Review of a nanobody designed against a Bacillaceae FIMAH domain-containing protein

The starting design was a 113-residue nanobody: DVQLQASGGGSVQAGGSLRLSCVASQNIYTFFTLGWYRQVPGSQRERVALIPNPSISIAGSVEGRFTISRDNAKNSIYLQMNNLKPEDSAVYYCRAGSLREYWGQGTQVTVSS

Its target was a FIMAH domain-containing protein from Bacillaceae, possibly one domain of it: MKVLVEDFEEAGEFTSDNAAHSLNMHLTAVERFENQEAAEKVINHMNSFKLLLDQQKDNELISENAYETLQSASDILIDQWE

Numbering is sequential along each chain and follows no antibody scheme. All structures and outcomes here were computed, and no binding was measured.

The nanobody sat against a largely helical surface. In CDR1, Phe32 lay on target Leu4, Thr69, Ala73 and Ile76, and Thr33 hydrogen-bonded to target Asp7. In CDR3, Arg95 formed a salt bridge with that aspartate, Leu99 covered target Met1, Ala73 and Leu77, and Glu101 met target Val3. In CDR2, Leu50, Pro52, Pro54 and Ser57 rested against target Asp7, Phe8, Asn65 and Ala11 respectively, while Ser55 hydrogen-bonded to target Glu13. Framework Arg47 paired with target Glu10. Each variant was made from the best design so far, called the template.

With glycine in place of Phe32, predicted binding dropped. The phenyl ring had covered the mostly nonpolar patch around target Leu4, Ala73 and Ile76, and without it the nanobody could not be placed reliably. Glycine presumably left that patch bare.

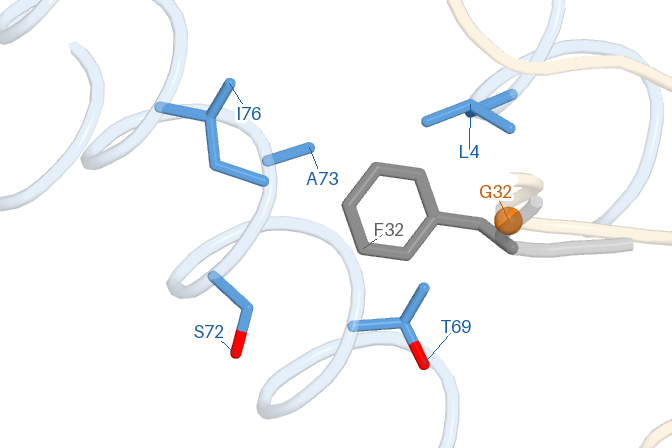
Glycine (orange) in place of Phe32 (gray), overlaid on the template's pose, with target Leu4, Thr69, Ser72, Ala73 and Ile76 in blue. Here and below, any dashes link polar atoms that lie close in one sampled model; only those that persist from model to model count as bonds in the text.

A variant with tyrosine in place of Pro54 was predicted to be indistinguishable from the template. Proline had rested on target Asn65, which tyrosine only grazed. Binder Asn53 gained a hydrogen bond to target Thr69, but with no net benefit the swap was set aside.

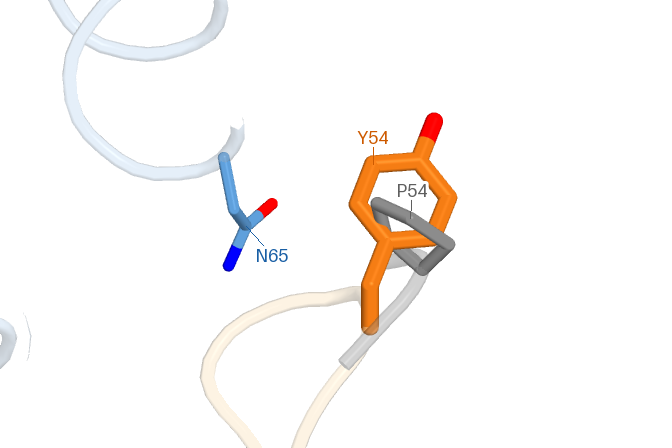
Tyrosine in place of Pro54, with target Asn65.

The binder was modified with glutamine in place of Leu50 and threonine in place of Ser57, and its computed affinity fell. The original residues had touched target Asp7 and Ala11 respectively, and the variant had no dependable binding geometry. Either added polarity at 50 or added branching at 57 could have been responsible.

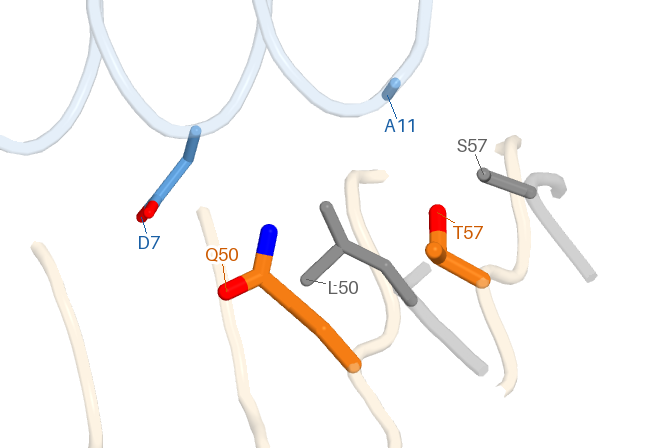
Glutamine in place of Leu50 and threonine in place of Ser57, with target Asp7 and Ala11.

With arginine in place of Pro54, modelled binding appeared enhanced. Arginine only brushed target Asn65 and Glu68, while binder Asn53 gained a hydrogen bond to that asparagine. A positive charge near the glutamate may explain why arginine helped where tyrosine had not. This variant became the template.

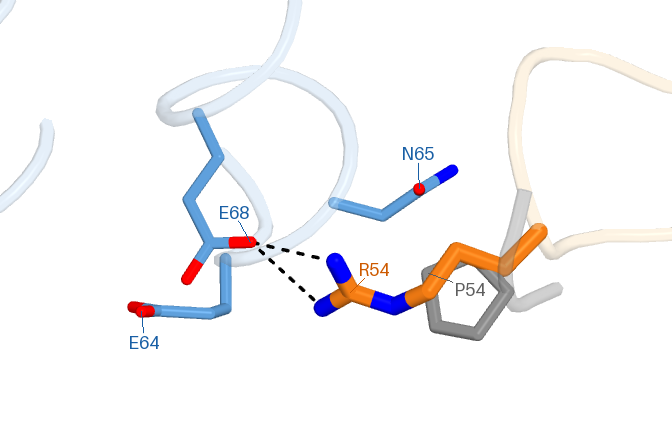
Arginine in place of Pro54, with target Glu64, Asn65 and Glu68.

Given tryptophan in place of Arg95 and leucine in place of Ser98, predicted binding dropped sharply. Arg95 had paired with target Asp7, whereas Ser98 had only skimmed target Met1, Val3 and Leu4. No convincing complex emerged. Losing the salt bridge seemed the likelier cause, though this variant did not separate the swaps.

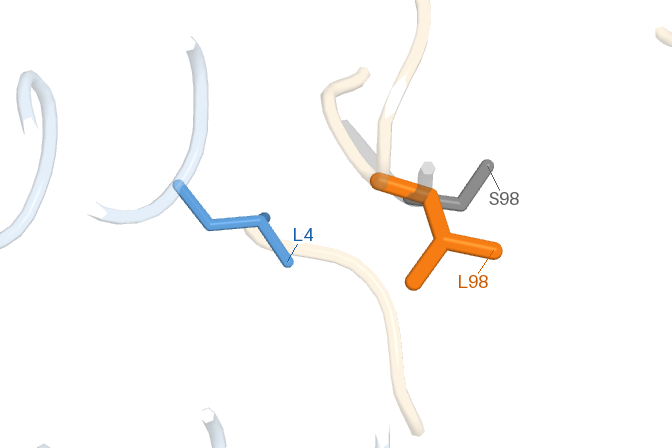
Leucine in place of Ser98, overlaid on the template's pose, with target Leu4.

A variant with valine in place of Ser55 was predicted to bind far more loosely than the template. The serine had hydrogen-bonded to target Glu13 and Asn65. Valine has no hydroxyl to offer these polar partners, which may be why the nanobody's placement became uncertain.

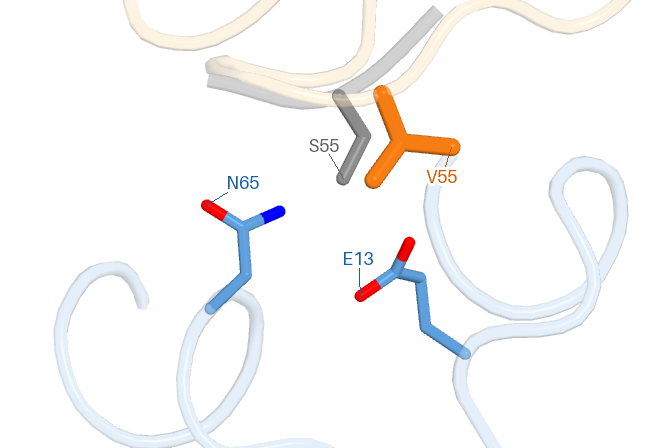
Valine in place of Ser55, with target Glu13 and Asn65.

The binder received glycine in place of Asn53 and asparagine in place of Ser55, and its computed affinity rose. Glycine gave up hydrogen bonds to target Asn65 and Thr69. Asn55 lacked serine's bond to target Asn65, but both hydrogen-bonded to and lay against target Glu13. A more flexible loop or a closer fit to the glutamate might have outweighed the losses, but neither swap could be credited alone. Both were carried forward.

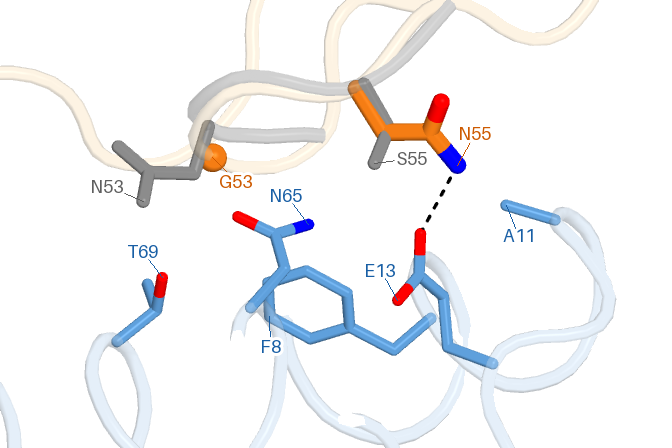
Glycine in place of Asn53 and asparagine in place of Ser55, with target Phe8, Ala11, Glu13, Asn65 and Thr69.

With isoleucine in place of Pro52, modelled binding appeared stronger. Proline had lain against target Phe8 and Ala11, while isoleucine lay against target Asp7 and Phe8 and kept the backbone hydrogen bond to target Asn65. Binder Thr33 lost its hold on the aspartate, but Arg47 settled against target Glu10 and Asn55 shifted its packing from target Glu13 to Asn65. The larger nonpolar side chain probably suited the target's phenyl ring, and it joined the template.

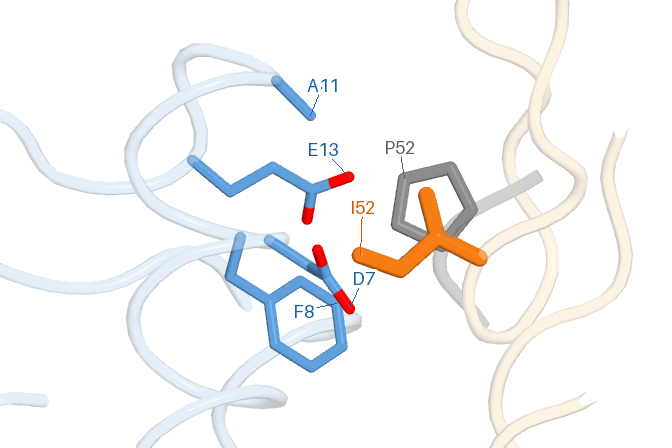
Isoleucine in place of Pro52, with target Asp7, Phe8, Ala11 and Glu13.

Given asparagine in place of Ser57 and leucine in place of Gly97, predicted binding stayed level. Asn57 hydrogen-bonded to the backbone of target Ala11, which serine had hardly reached, and Leu97 added contact with target Val3 and Leu4. Binder Phe32, Leu50 and Leu99 each lost some packing, perhaps cancelling the gains. Neither swap was kept.

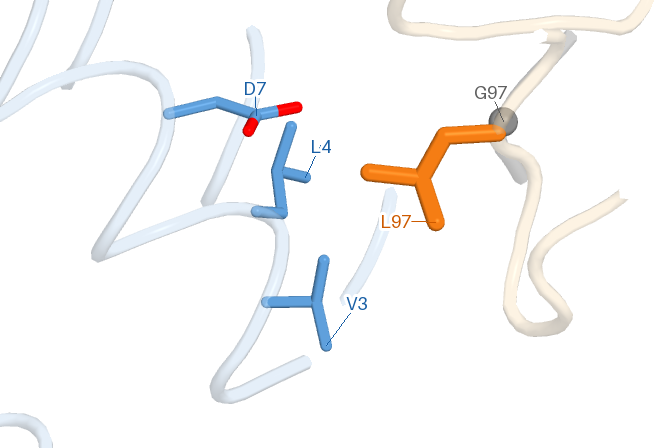
Leucine in place of Gly97 in the double swap, with target Val3, Leu4 and Asp7.

A variant with only leucine in place of Gly97 was expected to bind about as well as the template. Leucine again reached target Val3 and Leu4, where glycine had made no lasting contact. Again binder Phe32 drew away from target Ser72, and Leu99 from target Ala73, suggesting that bulk here traded one contact for another. Gly97 stayed.

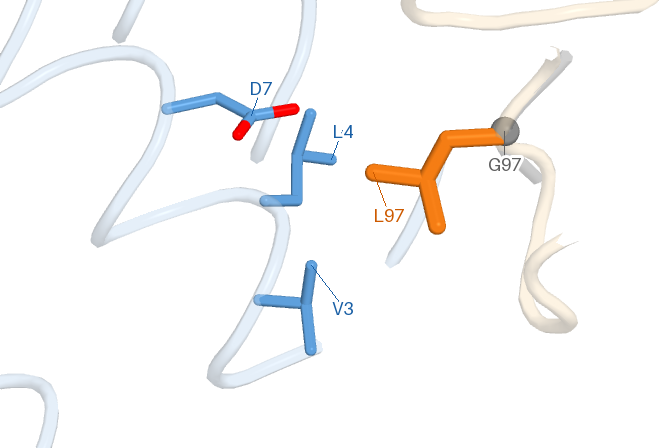
Leucine in place of Gly97 alone, with target Val3, Leu4 and Asp7.

The binder was altered with histidine in place of Asn55, and its computed affinity held steady. Histidine kept the hydrogen bond to target Glu13 and added one to target Asn65. Asparagine apparently already met this polar site's needs, and it remained in the template.

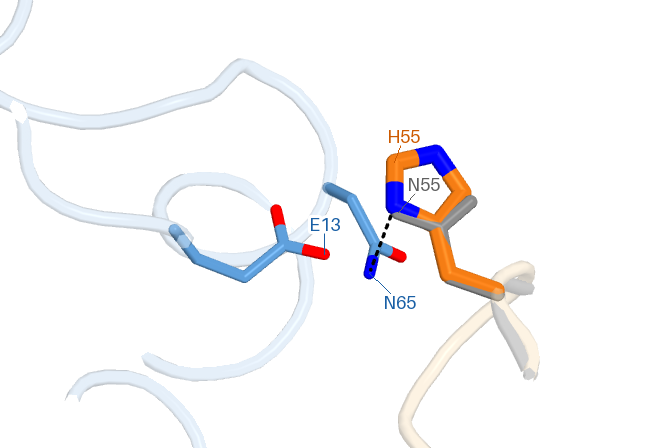
Histidine in place of Asn55, with target Glu13 and Asn65.

With histidine in place of Ile52 and isoleucine in place of Arg54, modelled binding appeared greatly diminished. In the template, Ile52 lay against target Asp7 and Phe8, and Arg54 by now formed a salt bridge with target Glu68. The variant found no trustworthy orientation. Polarity beside the phenyl ring, the lost charge or both could have been to blame.

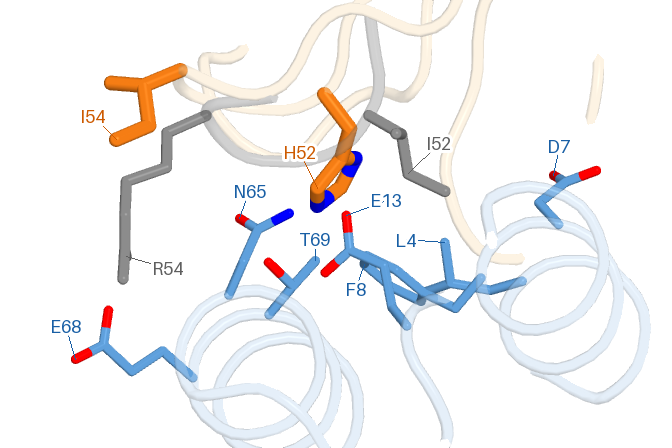
Histidine in place of Ile52 and isoleucine in place of Arg54, overlaid on the template's pose, with target residues including Asp7, Phe8, Asn65 and Glu68.

Given proline in place of Thr33, predicted binding fell steeply. Threonine had only grazed target Leu4 and Asp7, so its contacts did not explain why the complex became uncertain. Proline restricts the backbone and removes an amide hydrogen, and may have disturbed the neighbouring binder Phe32.

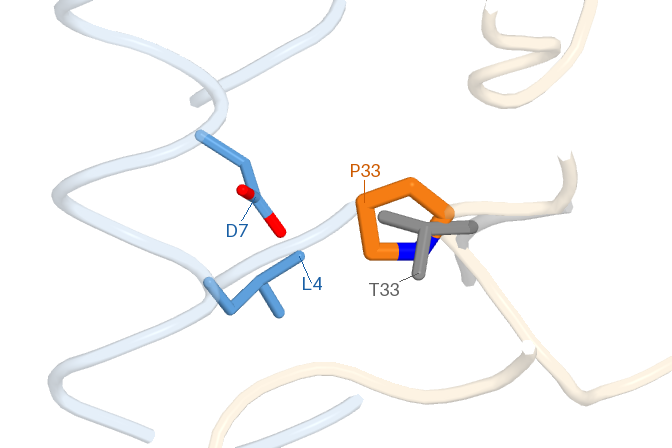
Proline in place of Thr33, overlaid on the template's pose, with target Leu4 and Asp7.

A variant with phenylalanine in place of Arg95 was predicted to bind far more weakly than the template. The neutral ring could not replace the salt bridge to target Asp7, and no reliable arrangement emerged. This swap isolated position 95 and, like the earlier tryptophan variant, suggested that the aspartate needed a positive partner.

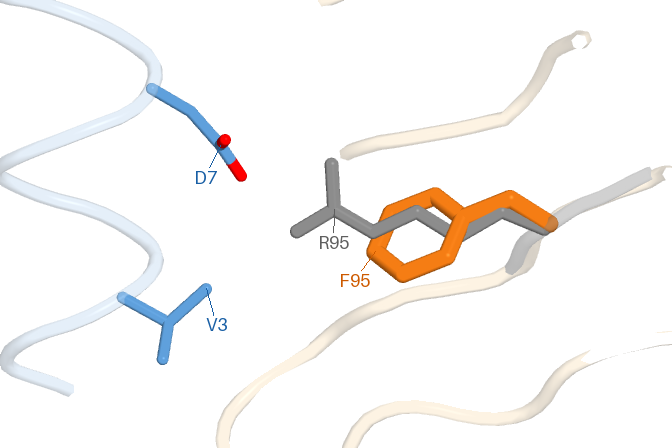
Phenylalanine in place of Arg95, overlaid on the template's pose, with target Val3 and Asp7.

The binder received leucine in place of Phe32, and its computed affinity fell. Leucine still met target Leu4, Thr69 and Ala73 but no longer reached Ser72 or Ile76. Together with the glycine result, this suggested that the patch needed a broad side chain as well as a nonpolar one.

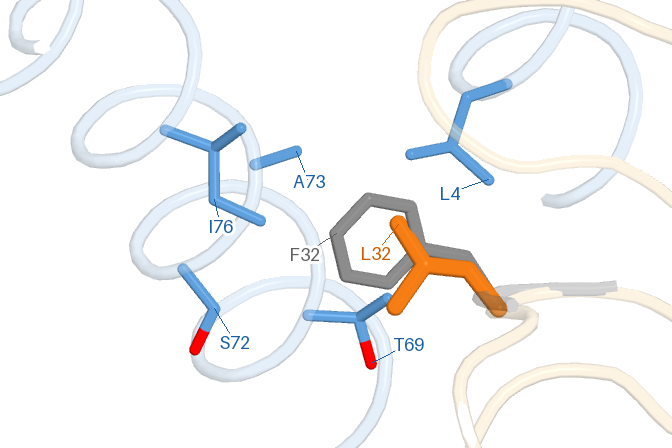
Leucine in place of Phe32, with target Leu4, Thr69, Ser72, Ala73 and Ile76.

With serine in place of Ile52, modelled binding appeared much weaker. Isoleucine had engaged target Asp7, Phe8 and Asn65, whereas serine made no consistent contact. The nanobody shifted, and its Leu99 lost touch with target Ile76. Nonpolar bulk at 52 probably helped to seat the whole binder.

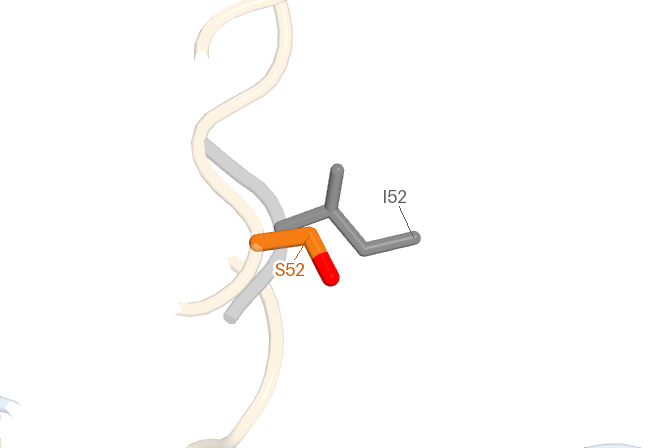
Serine in place of Ile52, with the template overlaid on the new pose and no target residue near enough to draw.

Given alanine in place of Gly53 and methionine in place of Leu99, predicted binding dropped sharply. Alanine pressed on target Thr69, which glycine had only brushed. Methionine kept target Met1, Ala73 and Ile76 but lost Leu77, and binder Phe32 lost target Ser72 and Ile76. New contacts from binder Thr33 and Ile52 did not compensate. Poorer coverage of the nonpolar patch was a plausible cause, arising from either swap.

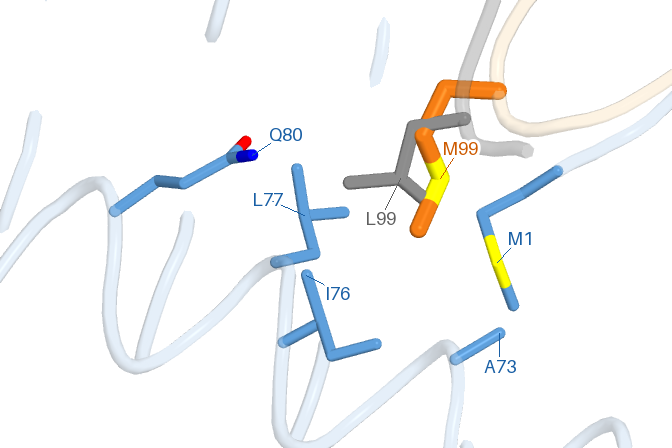
Methionine in place of Leu99, with target Met1, Ala73, Ile76, Leu77 and Gln80.

The best design carried Ile52, Gly53, Arg54 and Asn55, all in CDR2. Its interface was modelled with confidence, and it was predicted to bind far better than the start.

Its sequence was: DVQLQASGGGSVQAGGSLRLSCVASQNIYTFFTLGWYRQVPGSQRERVALIIGRNISIAGSVEGRFTISRDNAKNSIYLQMNNLKPEDSAVYYCRAGSLREYWGQGTQVTVSS

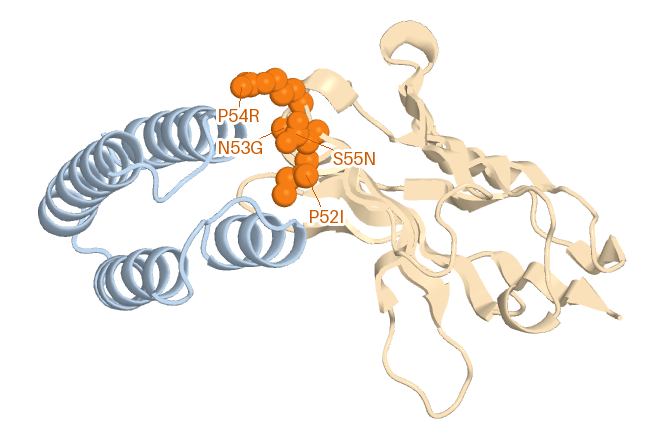
The final complex, with the target pale blue, the binder pale orange and the side chains that differ from the start as orange spheres.

The predictions favored a binder that covered the target's nonpolar patch and answered its acidic residues. On the patch, they preferred a broad aromatic ring at binder position 32, spanning target Leu4 to Ile76, with Leu99 alongside, although that leucine was never changed alone. They favored arginine at 95 for target Asp7, arginine at 54 for target Glu68, a bulky aliphatic residue at 52 against target Phe8, and a hydrogen-bond donor such as asparagine or histidine at 55 for target Glu13. Binder Gly53 was favored in combination with Asn55.

They disfavored smaller side chains at 32, aromatics at 95, serine at 52, valine at 55 and proline at 33. Extra contacts from positions 57 and 97 brought no predicted gain, so a new contact was best judged alongside what it displaced.